# A nanobody against a membrane-bound lysozyme inhibitor

A binder at this site has to cover nonpolar leucine, alanine and proline side chains that lie among acidic groups. Covering nonpolar surface releases water favorably, but covering a carboxylate is costly unless a new polar partner replaces the water. The target is the membrane-bound inhibitor of c-type lysozyme from Alphaproteobacteria, possibly one domain of it, and the binder is a nanobody (VHH). All structures and binding effects here are computed, and none is measured.

Target sequence: MRKAGILAIFGALMPLSAAGDVASASARAQQRDFDASMVVRCAQNPGETLVPCEASVARVPPTAAVVVRFPSGFARTLTFSAGDFLRGNATMSGVGRDTDWRLEGGTYHVRVDDQRFEIPEALVTGD

Starting nanobody: QVQLQESGGGLVQAGGSLRLSCAASGNTSDINSMGWYRQAPGKEREFVAAIRRDGRTYYADSVKGRFTISRDNAKNTVYLQMNSLKPEDTAVYYCASFGLKYWGQGTQVTVSS

Structure prediction before any mutation:
């Protein structure tokens, strides 16, 4: 009990989102402290054709926070780490929690709820 | 479900070497990136190294040049070769799958001066 009961339980269950690099990349994005920007393709609503959207990235390796702004002005933050998509920014009500992704042909194809994004791998990695 | 099992931790003198392994089992076809975080007592868990299925690597600045991550895709296993170890490297090392967000149980590395 004394050896492991308290600290090991709490420490061992921490999610990747609590890691310092993820928190730091998110904070930089919130402060608009970006390393790069480019035009990407995105769709805000189901059934819409992909259109030009502005994407900006804050990188704290191995993490990148990519903020994509739709033509409407709404923005979605997409978080990547070590080449994998981790999550979109989600509300406590669950908006933004339903996600899927694949990396194909140098492009991340990401869905967050009904929103779709095509994000060049080079934007994420900085290469 | 995916299970990650670390091995290879132990006690080593400063300047020495250790090799950590992390074997993935279960539904491993969806694993792309695997790697390592570490946590020293009283500190935040910090990134160490990662490797993608295609071989691309990532390293924390504090370990570049001393640690090497590698991968055997056929065995679903990643390795962390840790050279020139310092007392500051003392921590529990956790294996992680990044996109699937699984953690191993951790293996202790202790570097004595």
């Amino acid at each position: 009990m004394r050896k492991a009961g308290i600290l090991a339980i709490f420490g061992a269950l921490m999610p990747l989102s609590a890691a310092g690099d993820v928190a730091s990349a998110s904070a930089r994005a919130q402060q608009r402290d970006f390393d790069a920007s480019m035009v990407v393709r995105c769709a805000q609503n189901p059934g819409e054709t992909l259109v030009p959207c502005e994407a900006s990235v804050a990188r704290v390796p191995p993490t990148a926070a990519v903020v994509v702004r739709f033509p409407s002005g709404f923005a979605r933050t997409l978080t990547f780490s070590a080449g994998d998509f981790l999550r979109g920014n989600a509300t406590m009500s669950g908006v933004g929690r339903d996600t899927d992704w694949r990396l194909e042909g140098g492009t991340y194809h990401v869905r967050v709820d009904d929103q779709r994004f095509e994000i060049p791998e080079a934007l994420v990695t900085g290469d | 479900q995916v299970q990650l099992q670390e091995s290879g931790g132990g006690l080593v003198q400063a300047g020495g070497s250790l090799r950590l392994s992390c074997a993935a089992s279960g539904n491993t076809s969806d694993i792309n990136s695997m790697g390592w975080y570490r946590q020293a007592p009283g500190k935040e868990r910090e990134f160490v190294a990662a490797i993608r299925r295609d071989g691309r690597t990532y390293y924390a600045d504090s370990v570049k040049g001393r640690f090497t991550i590698s991968r055997d895709n056929a065995k679903n296993t990643v390795y962390l070769q840790m050279n020139s170890l310092k007392p500051e490297d003392t921590a529990v090392y956790y294996c992680a799958s990044f996109g699937l967000k699984y953690w191993g149980q951790g293996t202790q590395v202790t570097v004595s001066s």

Numbering runs sequentially along each chain and follows no antibody scheme. In the starting model, CDR1 and CDR3 meet the target around Ala82 and Asp84, CDR2 reaches target Glu121 and Asp127, and framework aromatics rest against target Leu16 and Pro62. Every mutation is in the binder, and each variant is made from and compared with the running best, initially the starting design.

## Variant 1: CDR1

The mutation p.Ser33Tyr is predicted to destabilize the complex severely. Binder Ser33 lies against target Ala82 and hydrogen bonds to its backbone, while engaging target Asp84 through both side chain and backbone. With tyrosine, no reliable binding arrangement emerges. The likely reason is that this closely fitted polar spot has little room for anything larger than serine.

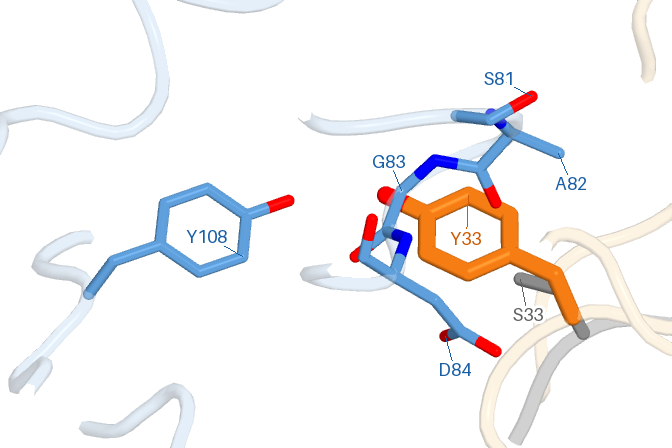
The p.Ser33Tyr variant is laid onto the earlier pose near target Ala82 and Asp84, with the old side chain gray, the new one orange and target residues blue. These views use one predicted model apiece and draw its polar contacts as dashes; some don't hold up in repeat predictions, and the text doesn't count them.

## Variant 2: CDR2

For p.Arg52Lys, the result is a large predicted loss. Binder Arg52 forms a salt bridge with target Glu121 and lies along target Ala82 and Gly83. Lysine keeps the positive charge, yet the model cannot place the nanobody with confidence. This suggests that the site needs arginine's reach and its flat, hydrogen-bonding guanidinium group as well as its charge.

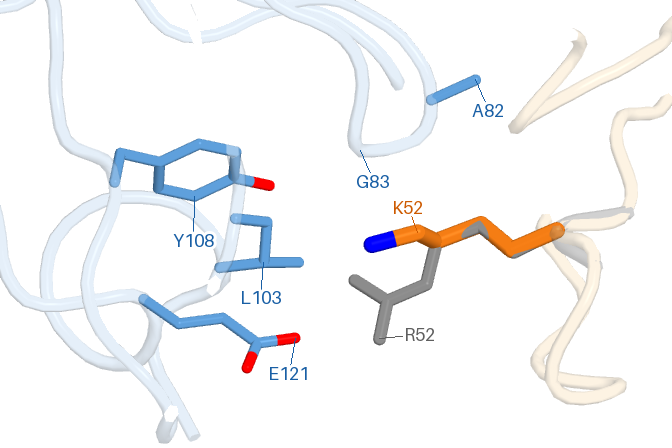
The p.Arg52Lys variant is overlaid on the earlier pose beside target Ala82, Gly83, Tyr108 and Glu121.

## Variant 3: CDR3

With p.Ser97Lys, predicted binding is sharply reduced. Binder Ser97 only grazes target Leu16, and the variant has no dependable pose. So slight a contact does not explain the result, although a long side chain might disturb the base of CDR3.

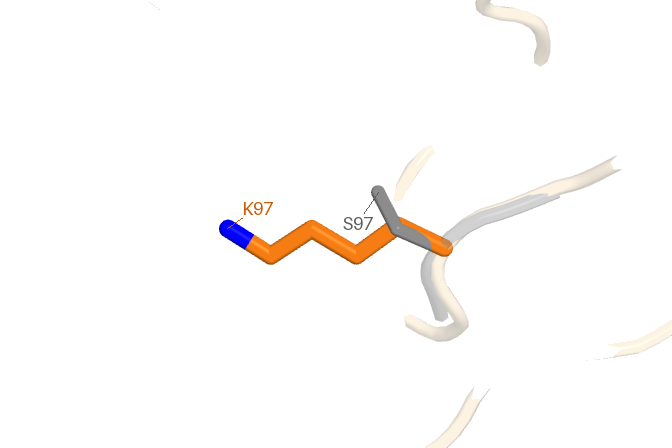
The p.Ser97Lys variant is shown on the earlier pose, with no target residue near enough to draw.

## Variant 4: CDR1

Together, p.Asn32Arg and p.Ser33Thr are computed to be highly unfavorable. Both original residues hydrogen bond to target Asp84, and the variant's placement is uncertain. Arginine could in principle pair with that carboxylate, and threonine retains a hydroxyl, but both add bulk. Either or both may be responsible.

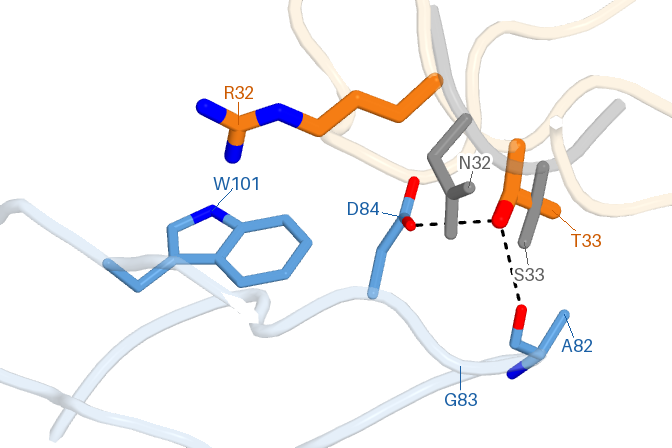
The mutations p.Asn32Arg and p.Ser33Thr appear with target Ala82, Gly83, Asp84 and Trp101.

## Variant 5: CDR2 and CDR3

The pair p.Tyr58Trp and p.Gly99Val is predicted to stabilize the complex. Binder Tyr58 covers target Pro62 and Ala82, and the broader tryptophan ring extends that coverage to Gly83. Binder Val99 gives up the backbone hydrogen bond from Gly99 to target Asp84 and rests against that residue instead.

The pose shifts: binder Phe47 reaches target Pro61, binder Arg56 gains a hydrogen bond to the backbone of target Thr125, and binder Arg52 leaves target Gly83. Fuller nonpolar coverage is a plausible source of the gain, though the credit cannot be divided between the mutations. Both carry forward in the new running best.

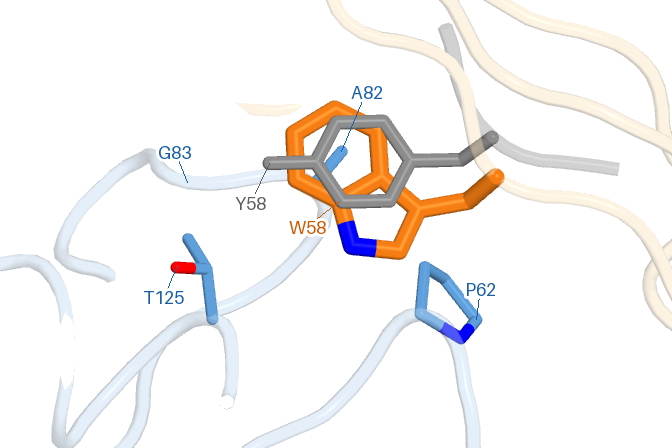
The mutation p.Tyr58Trp is shown with target Pro62, Ala82, Gly83 and Thr125.

## Variant 6: CDR2 and CDR3

Combining p.Arg52Val with p.Phe98Met gives a large predicted loss. In the running best, binder Arg52 hydrogen bonds to target Tyr108 as well as pairing with Glu121, and valine can do neither. Binder Phe98 spans target Leu16, Pro62, Ser81 and Ala82. The variant finds no trustworthy pose, and since losing the arginine could be enough, little is learned about methionine.

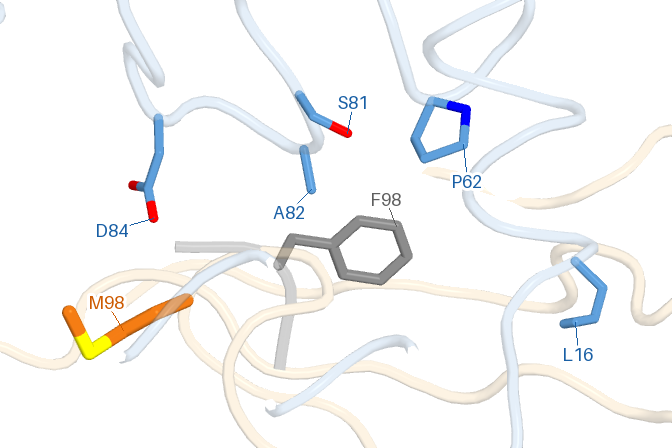
The mutation p.Phe98Met is drawn among target Leu16, Pro62, Ser81, Ala82 and Asp84.

## Variant 7: CDR1 and CDR2

Predicted binding is greatly reduced by p.Ser33Thr with p.Trp58Ser. Threonine adds a methyl group where binder Ser33 meets target Ala82 and Asp84, while serine at 58 removes the ring covering target Pro62, Ala82 and Gly83. No convincing complex results. Crowding at one position and lost coverage at the other are both plausible causes.

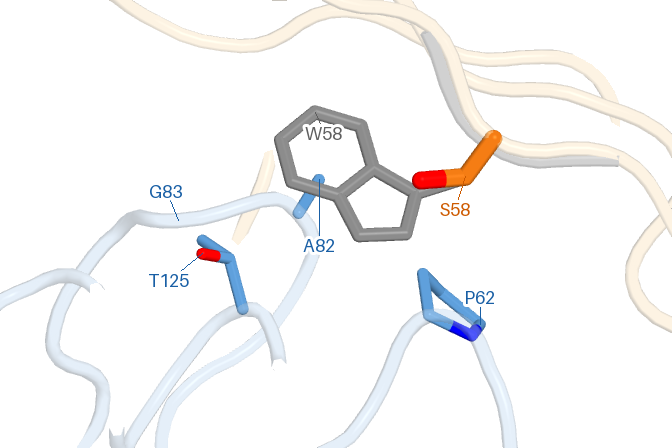
The mutation p.Trp58Ser is overlaid on the earlier pose by target Pro62, Ala82, Gly83 and Thr125.

## Variant 8: CDR3

With p.Phe98Ile and p.Tyr102Phe, predicted binding is essentially unchanged. Binder Ile98 keeps contact with target Leu16 and Ser81 but lets go of Pro62 and Ala82. Binder Tyr102 only brushes target Ala12, and phenylalanine makes no lasting contact. Binder Tyr37 also loses its hydrogen bond to target Asp21. Position 98 thus seems to tolerate a smaller hydrophobe, at least in this pairing. Neither mutation is kept.

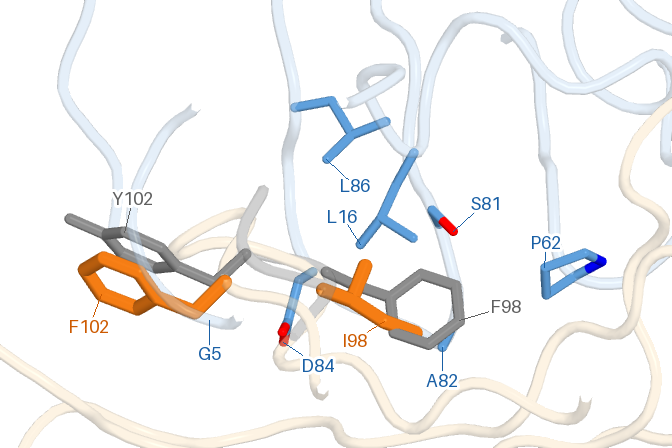
The mutations p.Phe98Ile and p.Tyr102Phe appear with target Leu16, Pro62, Ser81 and Ala82.

## Variant 9: CDR2

The combination of p.Arg52Met and p.Arg56Gln is predicted to destabilize the complex strongly. Binder Arg52 pairs with target Glu121, while binder Arg56 pairs with target Asp127 and contacts Thr125. The replacements are fairly long but neutral, so neither can form a salt bridge. That may be why no well-defined pose remains, though their effects cannot be separated.

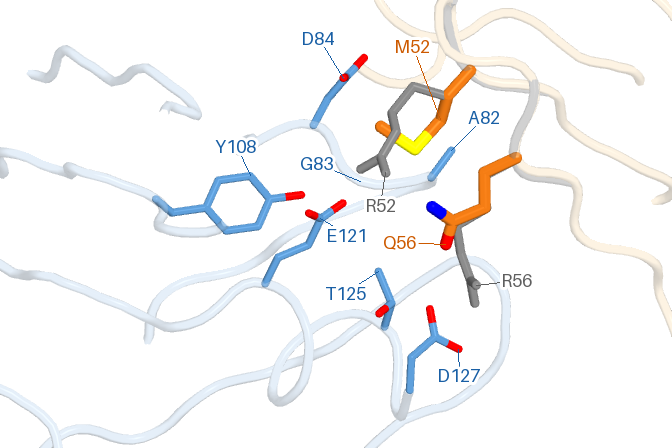
The p.Arg52Met and p.Arg56Gln variant is laid onto the earlier pose near target Tyr108, Glu121, Thr125 and Asp127.

## Variant 10: CDR2

After p.Arg56His, predicted binding stays about level. Histidine remains against target Thr125, without arginine's hydrogen bond to that backbone, and replaces the salt bridge to target Asp127 with a hydrogen bond. The pose shifts, and binder Trp103 loses contact with target Met14. A hydrogen-bond partner appears sufficient for Asp127. The running best retains Arg56.

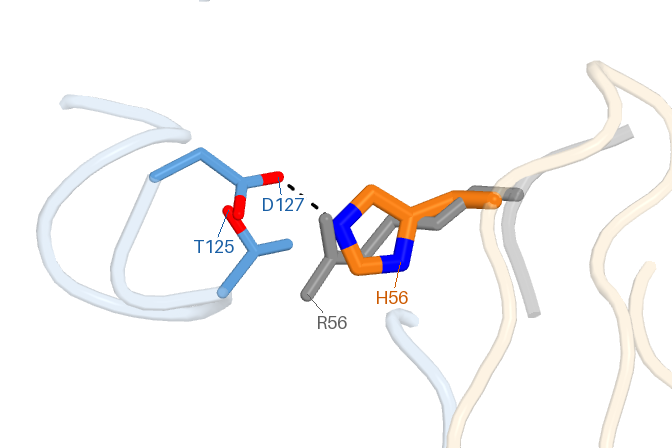
The mutation p.Arg56His is shown beside target Thr125 and Asp127.

## Variant 11: CDR2

The mutations p.Arg52Tyr and p.Tyr59Leu are computed to be very unfavorable. Binder Tyr59 makes only glancing contact with target Pro61, whereas Arg52 links to target Tyr108 and Glu121. Tyrosine at 52 offers a hydroxyl but no positive charge, and the variant cannot be placed reliably. Position 52 is the likelier cause, although the leucine is not tested alone.

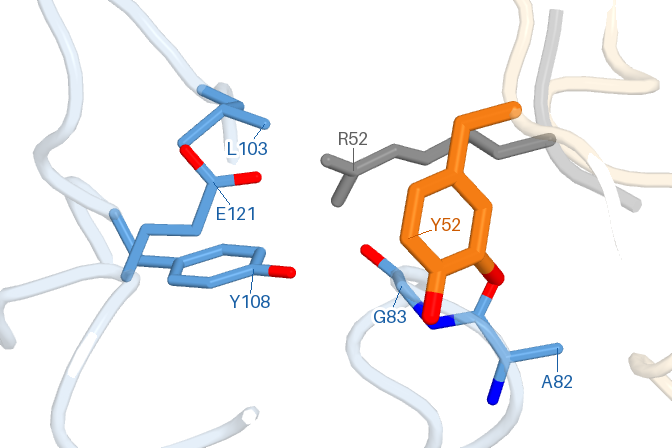
The mutation p.Arg52Tyr is drawn with target Ala82, Gly83, Leu103, Tyr108 and Glu121.

## Variant 12: CDR2 and CDR3

A large predicted loss follows p.Arg52Thr with p.Val99Leu. Threonine is neutral and probably too short to reach target Glu121 as arginine does. Leucine enlarges the binder side chain that rests on target Asp84. The pose becomes uncertain, and the missing arginine may mask any effect of the leucine.

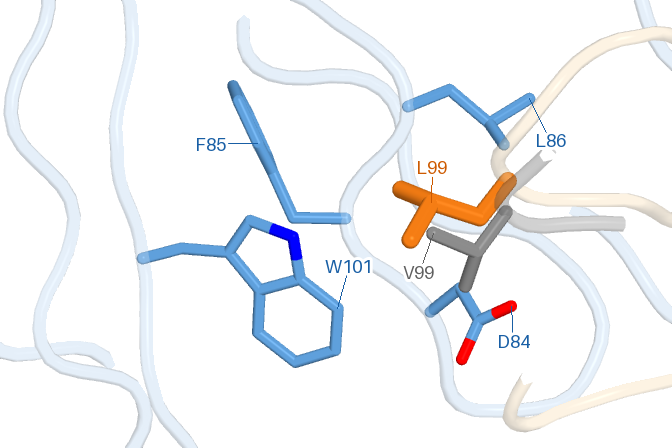
The mutation p.Val99Leu appears with target Asp84, Phe85, Leu86 and Trp101.

## Variant 13: CDR2

On its own, p.Arg52Ile greatly reduces predicted binding. Isoleucine has no polar side-chain group to offer target Tyr108 or Glu121, and no credible pose is found. Taken with the lysine result, this suggests that neither nonpolar bulk nor charge alone can substitute for the guanidinium group.

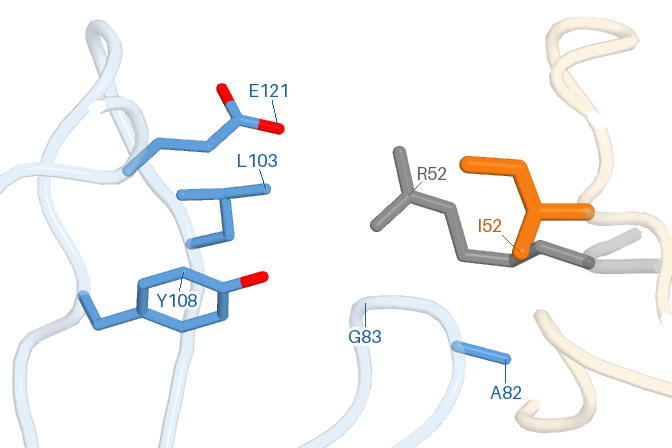
The p.Arg52Ile variant is overlaid on the earlier pose near target Leu103, Tyr108 and Glu121.

## Variant 14: CDR3

The mutation p.Tyr102Asp brings a predicted gain. Binder Tyr102 has only a faint contact with target Ala12, and aspartate has no persistent partner on the target, so the contacts do not explain the improvement. An indirect effect on the shape or solvation of CDR3 is possible. Asp102 joins Trp58 and Val99 in the running best.

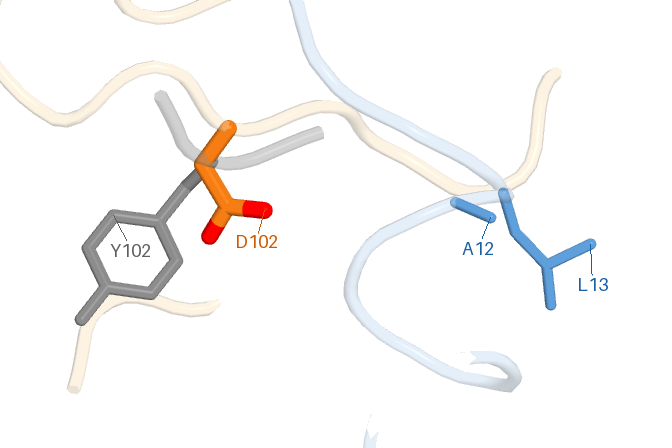
The mutation p.Tyr102Asp is shown with target Ala12 and Leu13.

## Variant 15: CDR1 and CDR2

Pairing p.Asn32His with p.Arg56Gln is predicted to destabilize the complex markedly. Binder His32 still touches target Asp84 but lacks asparagine's hydrogen bond. Binder Gln56 stays against target Thr125 but loses the salt bridge to Asp127 and, unlike histidine in variant 10, makes no hydrogen bond there.

Elsewhere, binder Phe98 leaves target Asp84, binder Lys101 loses its hold on target Leu86, and binder Asp54 comes near the like charge of target Glu121. Binder Arg52 regains a hydrogen bond to target Tyr108. The lost polar links to both aspartates probably contribute, but neither mutation is isolated.

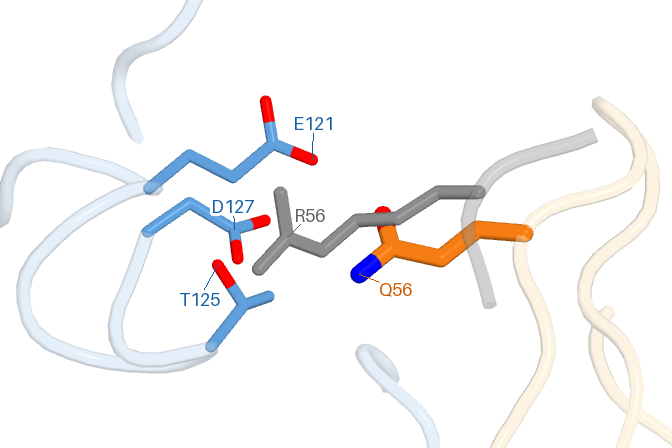
The mutation p.Arg56Gln is drawn with target Glu121, Thr125 and Asp127.

## Variant 16: CDR1 and CDR3

For p.Ser33Asn with p.Ser97Met, predicted binding falls steeply. Asparagine can hydrogen bond but may not fit where binder Ser33 meets target Ala82 and Asp84. Methionine lengthens a side chain that scarcely reaches target Leu16. No dependable pose emerges, and either change could be the cause, since larger residues have already fared poorly at each position.

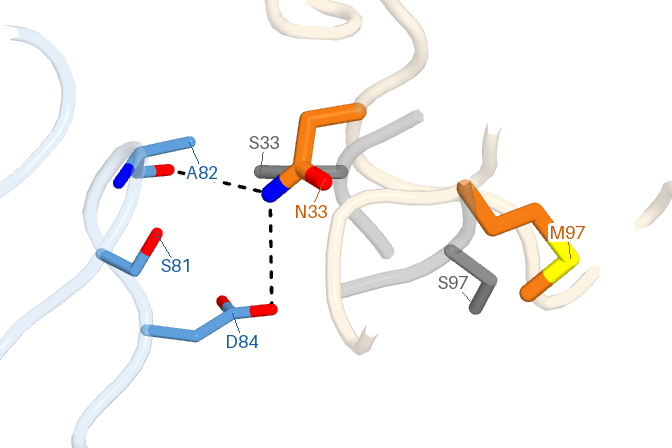
The mutations p.Ser33Asn and p.Ser97Met appear with target Ser81, Ala82 and Asp84.

## Variant 17: CDR1

The mutation p.Ser33Phe is computed to be strongly unfavorable. It replaces the hydroxyl serving target Ala82 and Asp84 with a bulky nonpolar ring, and the model settles on no reliable arrangement. Tyrosine fares similarly despite having a hydroxyl, which points to size and geometry as the constraint.

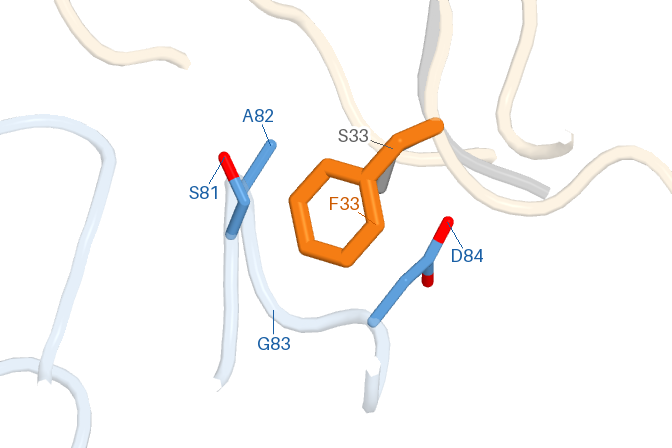
The p.Ser33Phe variant is laid onto the earlier pose by target Ser81, Ala82, Gly83 and Asp84.

## The resulting design

The best design overall is variant 14, carrying p.Tyr58Trp, p.Gly99Val and p.Tyr102Asp. Its predicted binding is improved over the start, and its interface is modelled with confidence.

Final sequence: QVQLQESGGGLVQAGGSLRLSCAASGNTSDINSMGWYRQAPGKEREFVAAIRRDGRTWYADSVKGRFTISRDNAKNTVYLQMNSLKPEDTAVYYCASFVLKDWGQGTQVTVSS

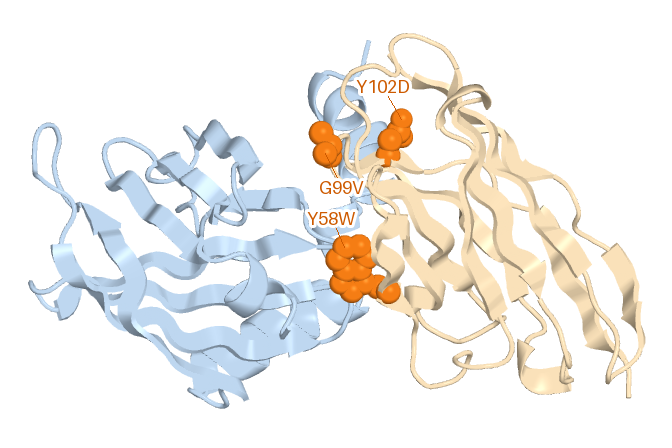
The whole final complex shows the target in pale blue, the binder in pale orange and the side chains that differ from the start as orange spheres.

## What the target wants from a binder

The predictions favor precisely fitted polar partners for the target's acidic residues. Binder position 52 calls for arginine opposite target Glu121, and position 33 for serine against target Ala82 and Asp84, with binder Asn32 also bonding to that aspartate. Position 56 accepts arginine or histidine, both of which engage target Asp127.

Around these anchors, the models favor nonpolar coverage: binder Trp58 over target Pro62, Ala82 and Gly83, together with Val99 against Asp84, and a hydrophobe at 98 near target Leu16. Binder Tyr37, Phe47, Lys101 and Trp103 complete the modelled interface but are not varied. Aspartate is favored at binder position 102 despite making no steady contact.

The changes to avoid, on these predictions, are replacing Arg52, even with lysine, and enlarging Ser33 or Ser97. Changing Asn32, shrinking Trp58 and placing glutamine at 56 also warrant caution, though that evidence comes only from paired mutations.